# Antibody Fv mutants against a Pseudomonas DUF1652 protein

The target, a DUF1652 domain-containing protein from Pseudomonas: MFLSALELRNIIESSFLPKRCQCTLTPELSMTVKVFGDHQTDQVDLLVSGIDASHLNGCREINDLIAGLRSDLAQQTSAHHYAPRSKAG

The starting Fv, numbered sequentially along each chain: VH: EVQLVESGGGLVQPGRSLKLSCLASGSTFSDYWMKWIRQAPGKGLEWVASINPDGSETYYADTVKGRFTISRDNARNTLYLQMTSLRSEDTALYYCAAVLLSESLKPREFWGPGTVVTVSS VL: EIVLTQSPTTMAASPGEKVTLNCLASSSISFITWYQQKSGASPKLWIYGTSNLASGVPNRFSGSGSGTSYSLAISSMEAEDVATYYCLHPGEEYPFTFGAGTKLELK

Predicted complex (target, then binder):
Amino acid sequence: MFLSALELRNIIESSFLPKRCQCTLTPELSMTVKVFGDHQTDQVDLLVSGIDASHLNGCREINDLIAGLRSDLAQQTSAHHYAPRSKAG
Amino acid sequence: EVQLVESGGGLVQPGRSLKLSCLASGSTFSDYWMKWIRQAPGKGLEWVASINPDGSETYYADTVKGRFTISRDNARNTLYLQMTSLRSEDTALYYCAAVLLSESLKPREFWGPGTVVTVSS
Amino acid sequence: EIVLTQSPTTMAASPGEKVTLNCLASSSISFITWYQQKSGASPKLWIYGTSNLASGVPNRFSGSGSGTSYSLAISSMEAEDVATYYCLHPGEEYPFTFGAGTKLELK
Repeated sequence: MFLSALELRNIIESSFLPKRCQCTLTPELSMTVKVFGDHQTDQVDLLVSGIDASHLNGCREINDLIAGLRSDLAQQTSAHHYAPRSKAG
Repeated sequence: EVQLVESGGGLVQPGRSLKLSCLASGSTFSDYWMKWIRQAPGKGLEWVASINPDGSETYYADTVKGRFTISRDNARNTLYLQMTSLRSEDTALYYCAAVLLSESLKPREFWGPGTVVTVSS
Repeated sequence: EIVLTQSPTTMAASPGEKVTLNCLASSSISFITWYQQKSGASPKLWIYGTSNLASGVPNRFSGSGSGTSYSLAISSMEAEDVATYYCLHPGEEYPFTFGAGTKLELK
């Protein structure tokens, strides 16, 4: 599977719709994911940085990352544990 | 396969300004992330600033934030570093580097030979 | 901010010898990048994502590590491997921290 940096960012950002999400990827393959709150454009509900993007080269690896980020988001918003979900393909 | 040449370095007094340029050739400049990295005499490498391919996102080291501005002119294949309020600690060889993130996220990185900036009274 | 401590500062190796260069982070990090810089030349990306060899890097090079402890290894030293090697942590948000370098010399 071949993914560009832009395609990877788009997949991750779209995984959190309708919430706004910014995914940045440095040329060193360090990834940061910010998920914003629904009512305040500057409120950050989740920030995860320092993600090693060098091994995100398949659907399984990307889905595992997204599931982990969704679990982290649920914990930060004080939601009770819900099962992490892979984004349906 | 991209070739990079820096220019604009020189000897300046503290508090003054310099603008560095980096001219790219041999490949499509607008496909590349661009970076400035500096190396003080006898010291290691220090990242200074980065800019994404279309210039919409810029990033700075804390040591230069507020004083340095990275920019690019994709029509002229040129990267810039505007440096203001220069300090003796800014004395270094300044490298321009280009990074292509190709398919499968396998980076290719190219460096120029650098341009020397000396800040002293 | 993450401080990277490279050891040894200088190392000499004979041709064919196994070489290991170390990079210690002041706190746990997810991955490391390595650069090679030959005397009088610009640095080259050498290893990214801890263990991935950059384009053109010989297979005798390898990278490994996790947490705070990372290394670059050469299975069999060659004369062209004489250089200074820098480790780099890309930072949590954008600060990029280089180690001070390890100078590798031919014995």

The structures are predicted, and every binding outcome is computed from them rather than measured.

Mutant 1. In heavy W33M + light P90K, the original tryptophan packs against target P27 and the proline against target E28. Predicted binding suffers greatly relative to the starting design. No reliable pose emerges. Two rings give way to flexible chains, which may fit this target loop less well, but either swap could be responsible.

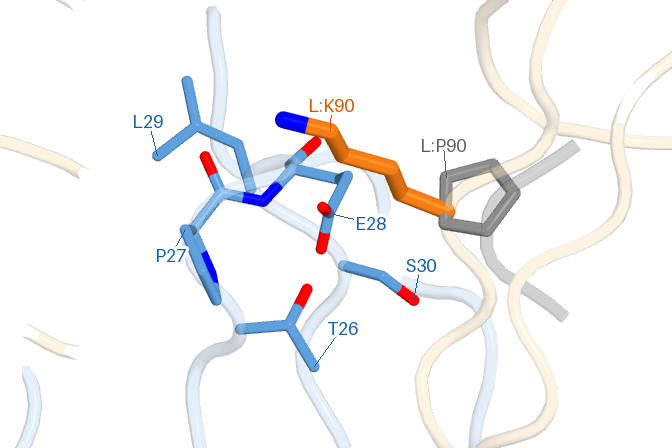
Light P90K laid onto the earlier pose near target P27, E28 and L29, with the old side chain gray, the new one orange and the target blue. Only one of the repeated predictions is pictured each time, with dashes for its possible hydrogen bonds; only those that persist from model to model count as bonds in the text.

Mutant 2. Heavy K35W + heavy L105Y replaces a lysine that forms a salt bridge with target E28 and a leucine that touches target A5 and L29. Modelling suggests much poorer binding, with no dependable pose. Tryptophan cannot pair with the glutamate's charge, and either aromatic may crowd its site.

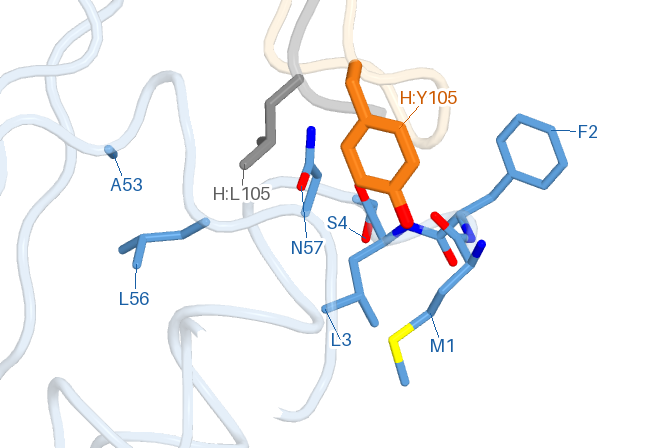
Heavy L105Y laid onto the earlier pose near target F2, L3, A53 and L56.

Mutant 3. Here light T33D + light P90I is examined. The threonine has no consistent target contact, while the proline rests on target E28. Predicted binding is sharply diminished and the pose is uncertain. Losing proline may reshape CDR-L3, or the added aspartate may repel the target's glutamate.

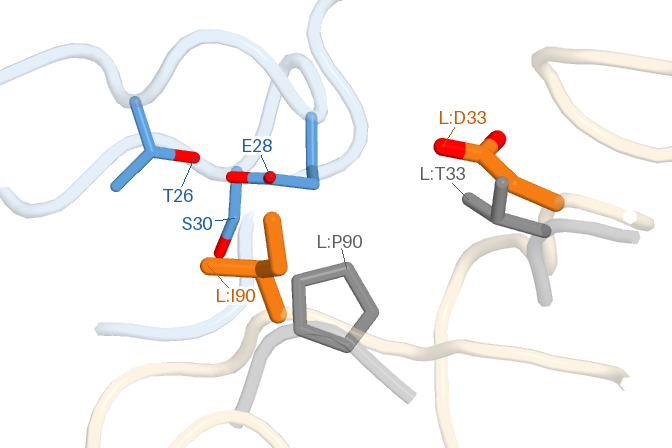
Light P90I and T33D laid onto the earlier pose near target T26, E28 and S30.

Mutant 4. Heavy E57L + light G49K changes a glutamate with no lasting target contact and a glycine that grazes target D52 and S54. The mutant is predicted to underperform the starting design and cannot be placed confidently. Lysine might complement target D52 in charge, but perhaps lacks room here.

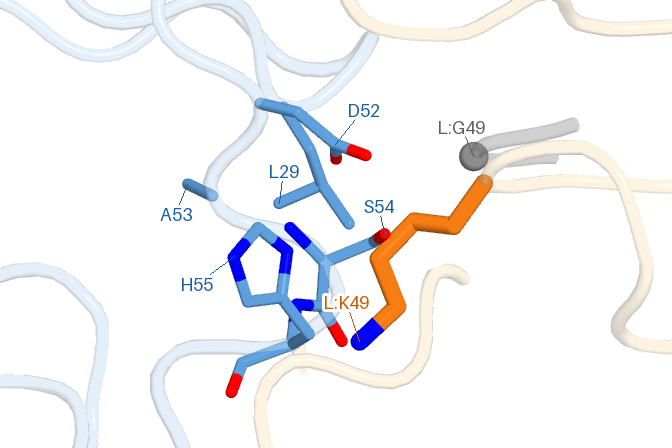
Light G49K laid onto the earlier pose near target L29, D52 and S54.

Mutant 5. Light P90N + light Y94F alters the proline against target E28 and a tyrosine that brushes target T26. The pair seems to diminish predicted affinity greatly, leaving the pose unresolved. Phenylalanine removes only a hydroxyl, so the proline is the likelier cause, though it is not tested alone.

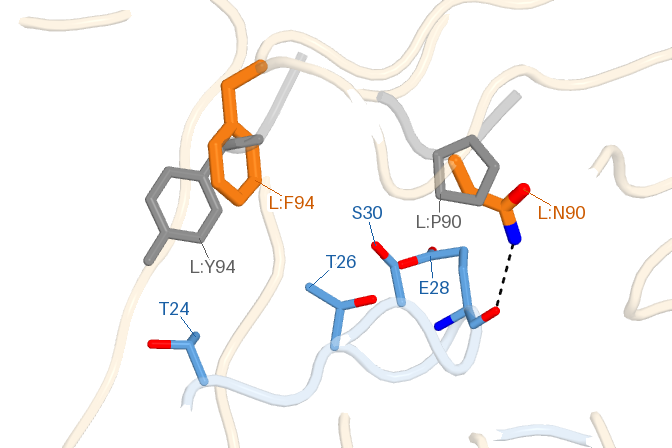
Light P90N and Y94F with target T24, T26, E28 and S30.

Mutant 6. In heavy L105M + light S30N, the leucine packs on target A5 and L29, and the serine hydrogen-bonds to the backbone of target G50. Predicted binding is probably indistinguishable from the start, and neither swap is kept. Methionine touches target A5, L8 and L25, and asparagine preserves the bond to G50, while light G91 loses its backbone hydrogen bond to target S30. Both positions apparently tolerate similar chemistry.

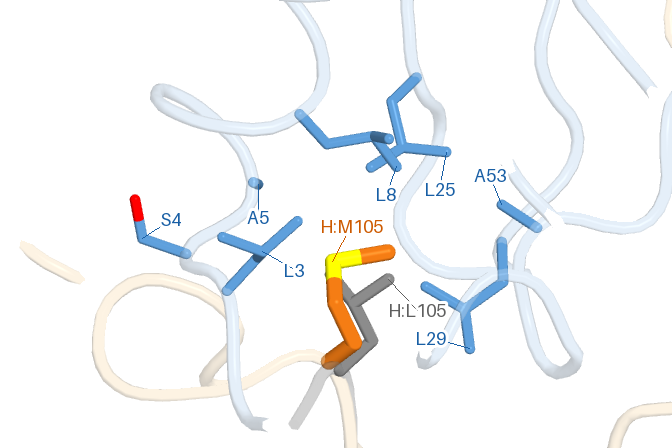
Heavy L105M with target A5, L8, L25 and L29.

Mutant 7. Light G49M puts a long nonpolar chain on the glycine lying beside target D52 and S54. Computed binding suffers severely, and no trustworthy pose remains. This single swap isolates the position: the CDR-L2 glycine probably leaves space for the target's close approach, or allows a backbone shape that other residues resist.

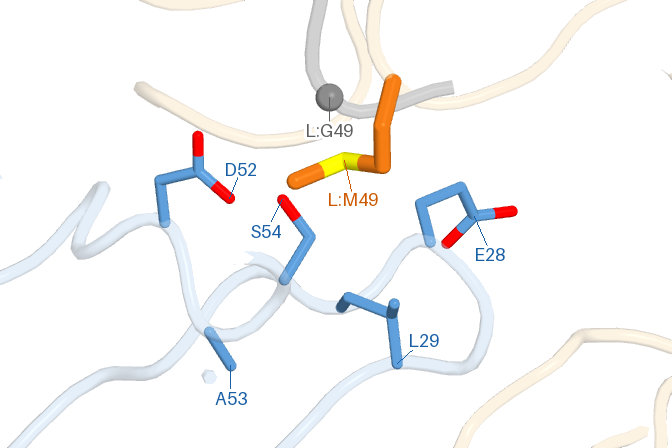
Light G49M with target L29, D52, A53 and S54.

Mutant 8. Heavy S104D + light F96I replaces a serine against target F2 and a phenylalanine against target E28. The calculation suggests poorer binding, without a settled pose. A carboxylate may be costly beside the target's aromatic ring, and isoleucine, branched close to the backbone, may fit badly at light 96.

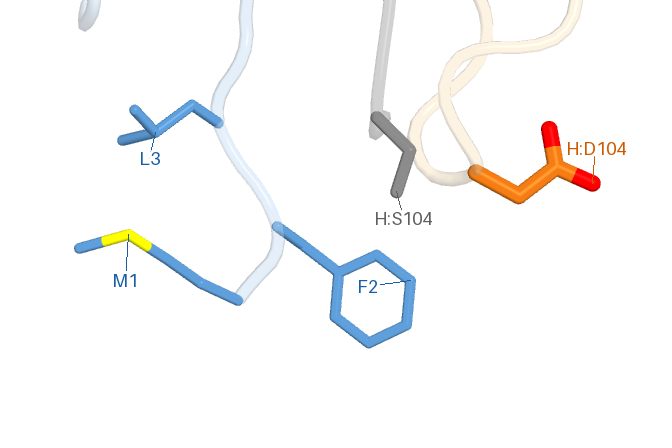
Heavy S104D laid onto the earlier pose near target M1, F2 and L3.

Mutant 9. Next comes light L88F + light P90L, involving a leucine with no regular target contact and the proline on target E28. Expected binding is greatly diminished, and the pose is unreliable. Charged, polar and nonpolar replacements of light P90 have all fared badly, always alongside another swap, which suggests that the ring's shape matters.

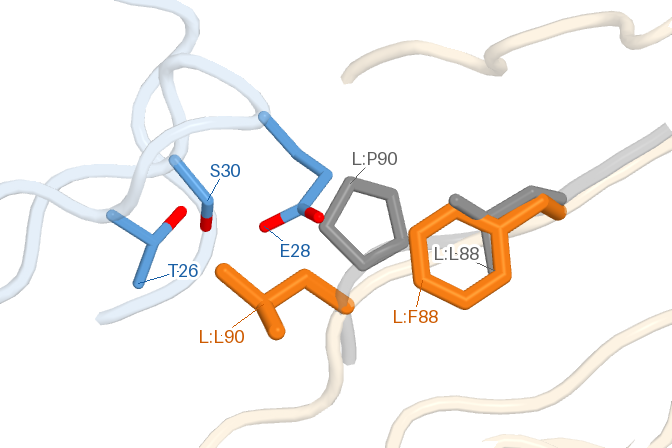
Light P90L and L88F with target T26, E28 and S30.

Mutant 10. Heavy Y59G + heavy S104E changes a tyrosine with no steady hold on the target and the serine touching target F2. This mutant underperforms the starting design in prediction and yields no convincing pose. An acid may again be unwelcome beside F2, although glycine could also loosen CDR-H2.

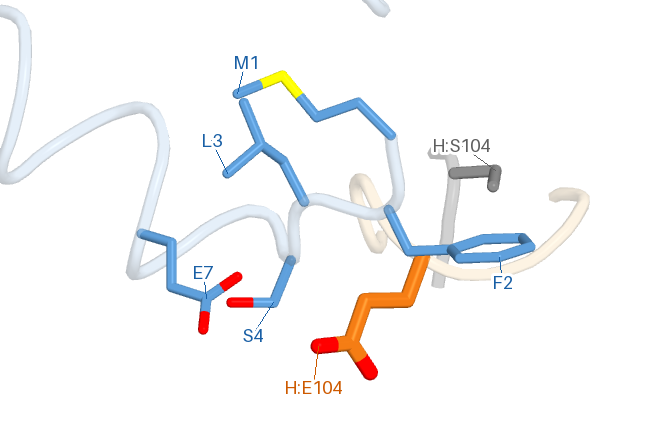
Heavy S104E laid onto the earlier pose near target F2, L3 and E7.

Mutant 11. In heavy K35W + heavy L101Y, the lysine pairs with target E28 and the leucine packs on target P27 and L29. The swaps seem to diminish modelled affinity sharply, with no clear pose. Loss of the salt bridge, shared with mutant 2, is a plausible cause, but tyrosine may also be too bulky.

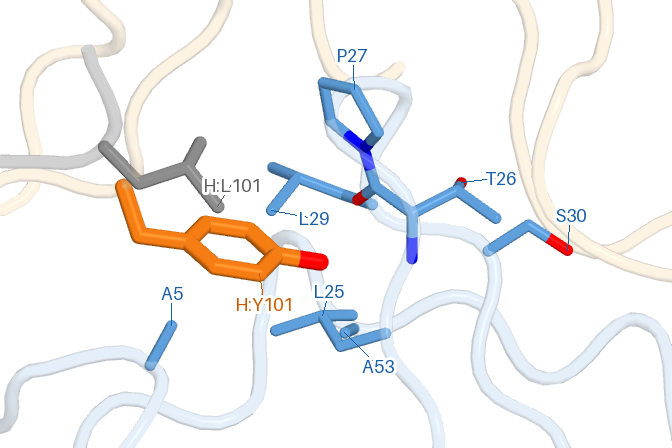
Heavy L101Y laid onto the earlier pose near target L25, P27 and L29.

Mutant 12. Heavy L105R + heavy P107L replaces two CDR-H3 residues that touch target L29, the leucine also reaching target A5. Predicted binding is probably looser than at the start, and the pose is doubtful. Arginine brings charge to a nonpolar patch that accepted methionine, and removing proline may relax the loop.

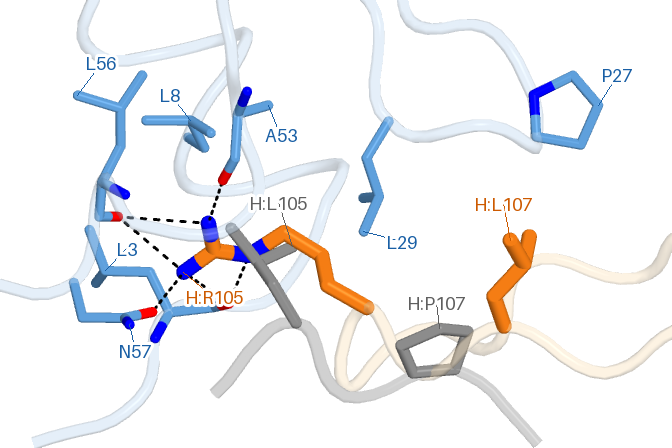
Heavy L105R and P107L with target L8, P27, L29 and L56.

Mutant 13. Light F31Y + light E93S alters a phenylalanine packed on target L29, S30 and D52 and a glutamate that skims target T32. Predicted binding suffers heavily, and no firm pose is found. The closely packed ring may have no room for a hydroxyl, though the serine cannot be excluded.

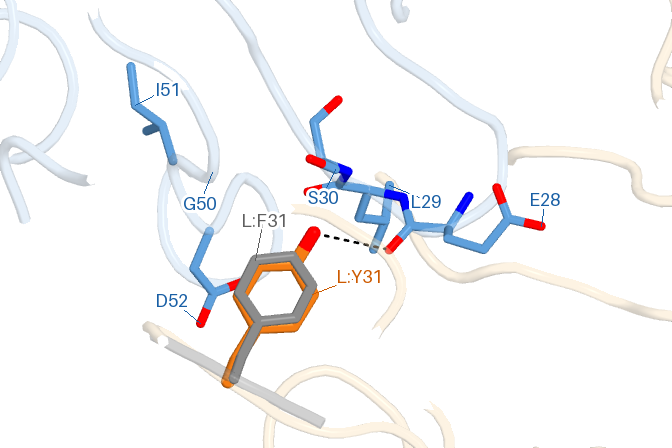
Light F31Y with target L29, S30, I51 and D52.

Mutant 14. Light G49S adds a small polar side chain to the glycine next to target D52 and S54. Modelling suggests poorer binding and gives no secure pose. The penalty is smaller than with methionine, consistent with a tight space or a backbone that prefers glycine.

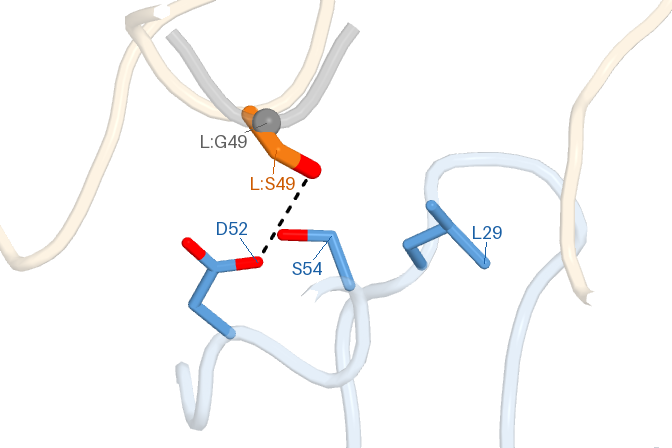
Light G49S with target L29, D52 and S54.

Mutant 15. Light E93P is examined alone, replacing the glutamate in marginal contact with target T32. Predicted binding is enhanced, and this becomes the best design so far. The proline packs on target T26 and light F31 gains target I51, while heavy L101 loses target P27. Proline may stiffen CDR-L3 and supply a nonpolar face to the target's strand, neither of which the serine of mutant 13 offers.

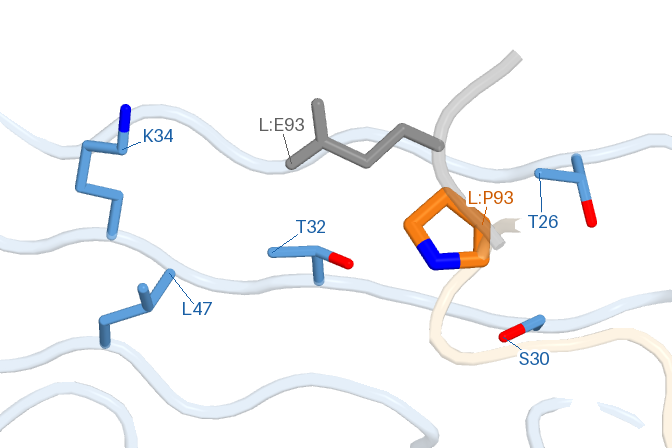
Light E93P with target T26, S30 and T32.

Mutant 16. Heavy L100K + light E92D is added to mutant 15. There the leucine has no stable target contact, and the glutamate packs on target S49 and G50 and hydrogen-bonds to target H81. The mutant is predicted to outperform the best design so far, and both swaps are kept. Lysine grazes target P27, aspartate retains only G50, and heavy L101 gains target L25 and P27. Light F31 loses target I51, and light G91 its bond to target S30. Better seating of CDR-H3 may help, but these mixed changes do not single out either swap.

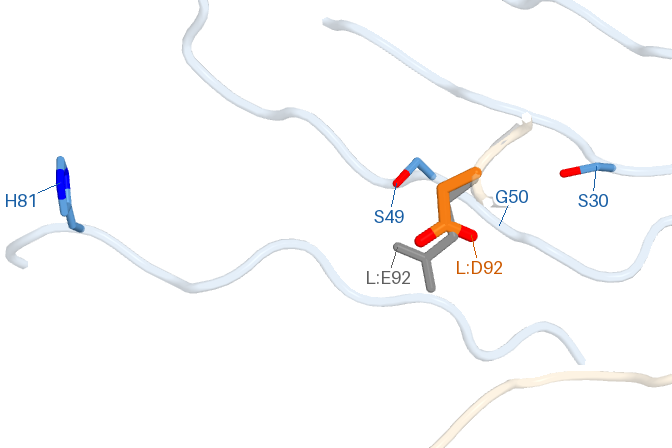
Light E92D with target S30, S49, G50 and H81.

Mutant 17. Heavy V99I + light F96L, made on mutant 16, changes a valine against target P27 and the phenylalanine against target E28. The pair seems to enhance predicted affinity and is carried forward. Both new residues keep those partners. Light F31 gains target L29, and light G91 and D92 form hydrogen bonds to target S30 and S49, respectively. Light S51 and N52 lose theirs to target H55 and S54. One larger and one smaller side chain may together seat the target loop more snugly, with leucine perhaps fitting differently from the isoleucine of mutant 8.

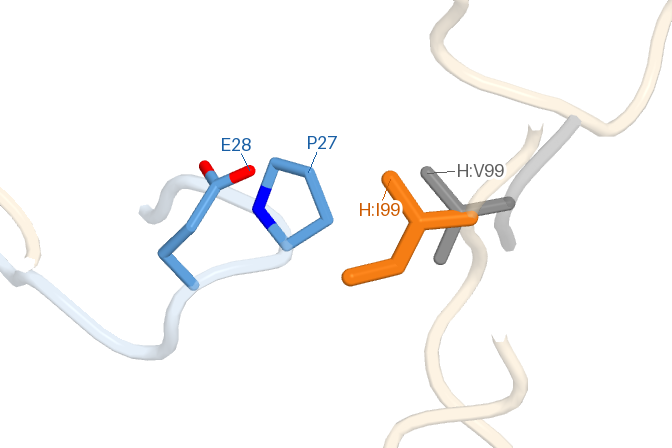
Heavy V99I with target P27 and E28.

Mutant 18. Light S27N + light H89S replaces two residues that make no persistent target contact in mutant 17. Predicted binding is probably looser than in the best design so far, and the swaps are dropped. Neither new residue engages the target. Light S51 and N52 regain their hydrogen bonds, but light G91 loses its bond to target S30 and light D92 its bond to the backbone of target G50. The effect is presumably indirect, perhaps a shift of CDR-L3.

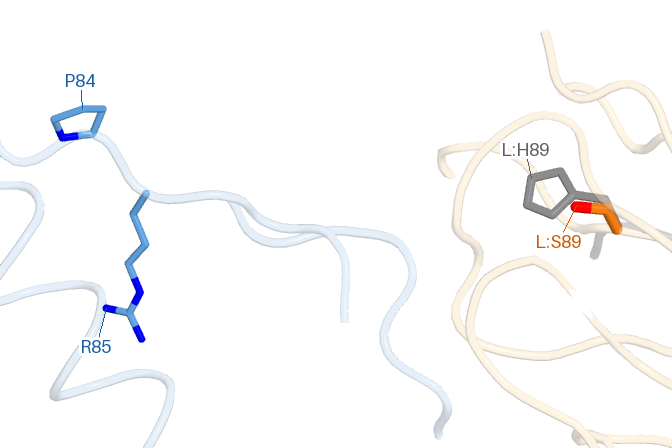
Light H89S with target P84 and R85.

The best design overall is mutant 17, carrying heavy V99I + heavy L100K + light E92D + light E93P + light F96L. It is predicted to bind far better than the start, with a moderately confident interface.

Its sequence: VH: EVQLVESGGGLVQPGRSLKLSCLASGSTFSDYWMKWIRQAPGKGLEWVASINPDGSETYYADTVKGRFTISRDNARNTLYLQMTSLRSEDTALYYCAAIKLSESLKPREFWGPGTVVTVSS VL: EIVLTQSPTTMAASPGEKVTLNCLASSSISFITWYQQKSGASPKLWIYGTSNLASGVPNRFSGSGSGTSYSLAISSMEAEDVATYYCLHPGDPYPLTFGAGTKLELK

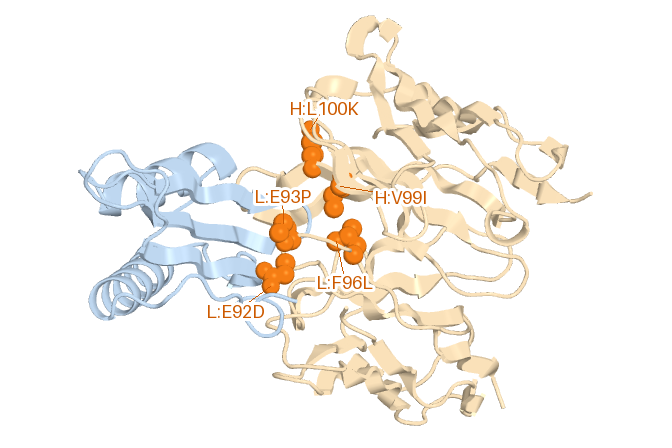
The final complex, with the target pale blue, the binder pale orange and side chains that differ from the start as orange spheres.

The predictions favor a binder that encloses target L25 to S30. They favor nonpolar side chains at heavy W33, I99 and L101 around target P27, and at light F31 and Y48 against target L29. Target E28 takes a positive charge from heavy K35, flanked by light P90 and L96. Target T26 suits light P93, the only gain isolated by a single swap. Light S30, G91 and D92 supply hydrogen bonds to target S30, S49 and G50, while heavy 105 suits leucine or methionine near target A5.

The clearest thing to avoid is a side chain at light G49. On the weaker evidence of paired swaps, the predictions also disfavor replacing light P90 or heavy K35, acids at heavy 104 beside target F2, arginine at heavy 105, and tyrosine at heavy 101, heavy 105 or light 31.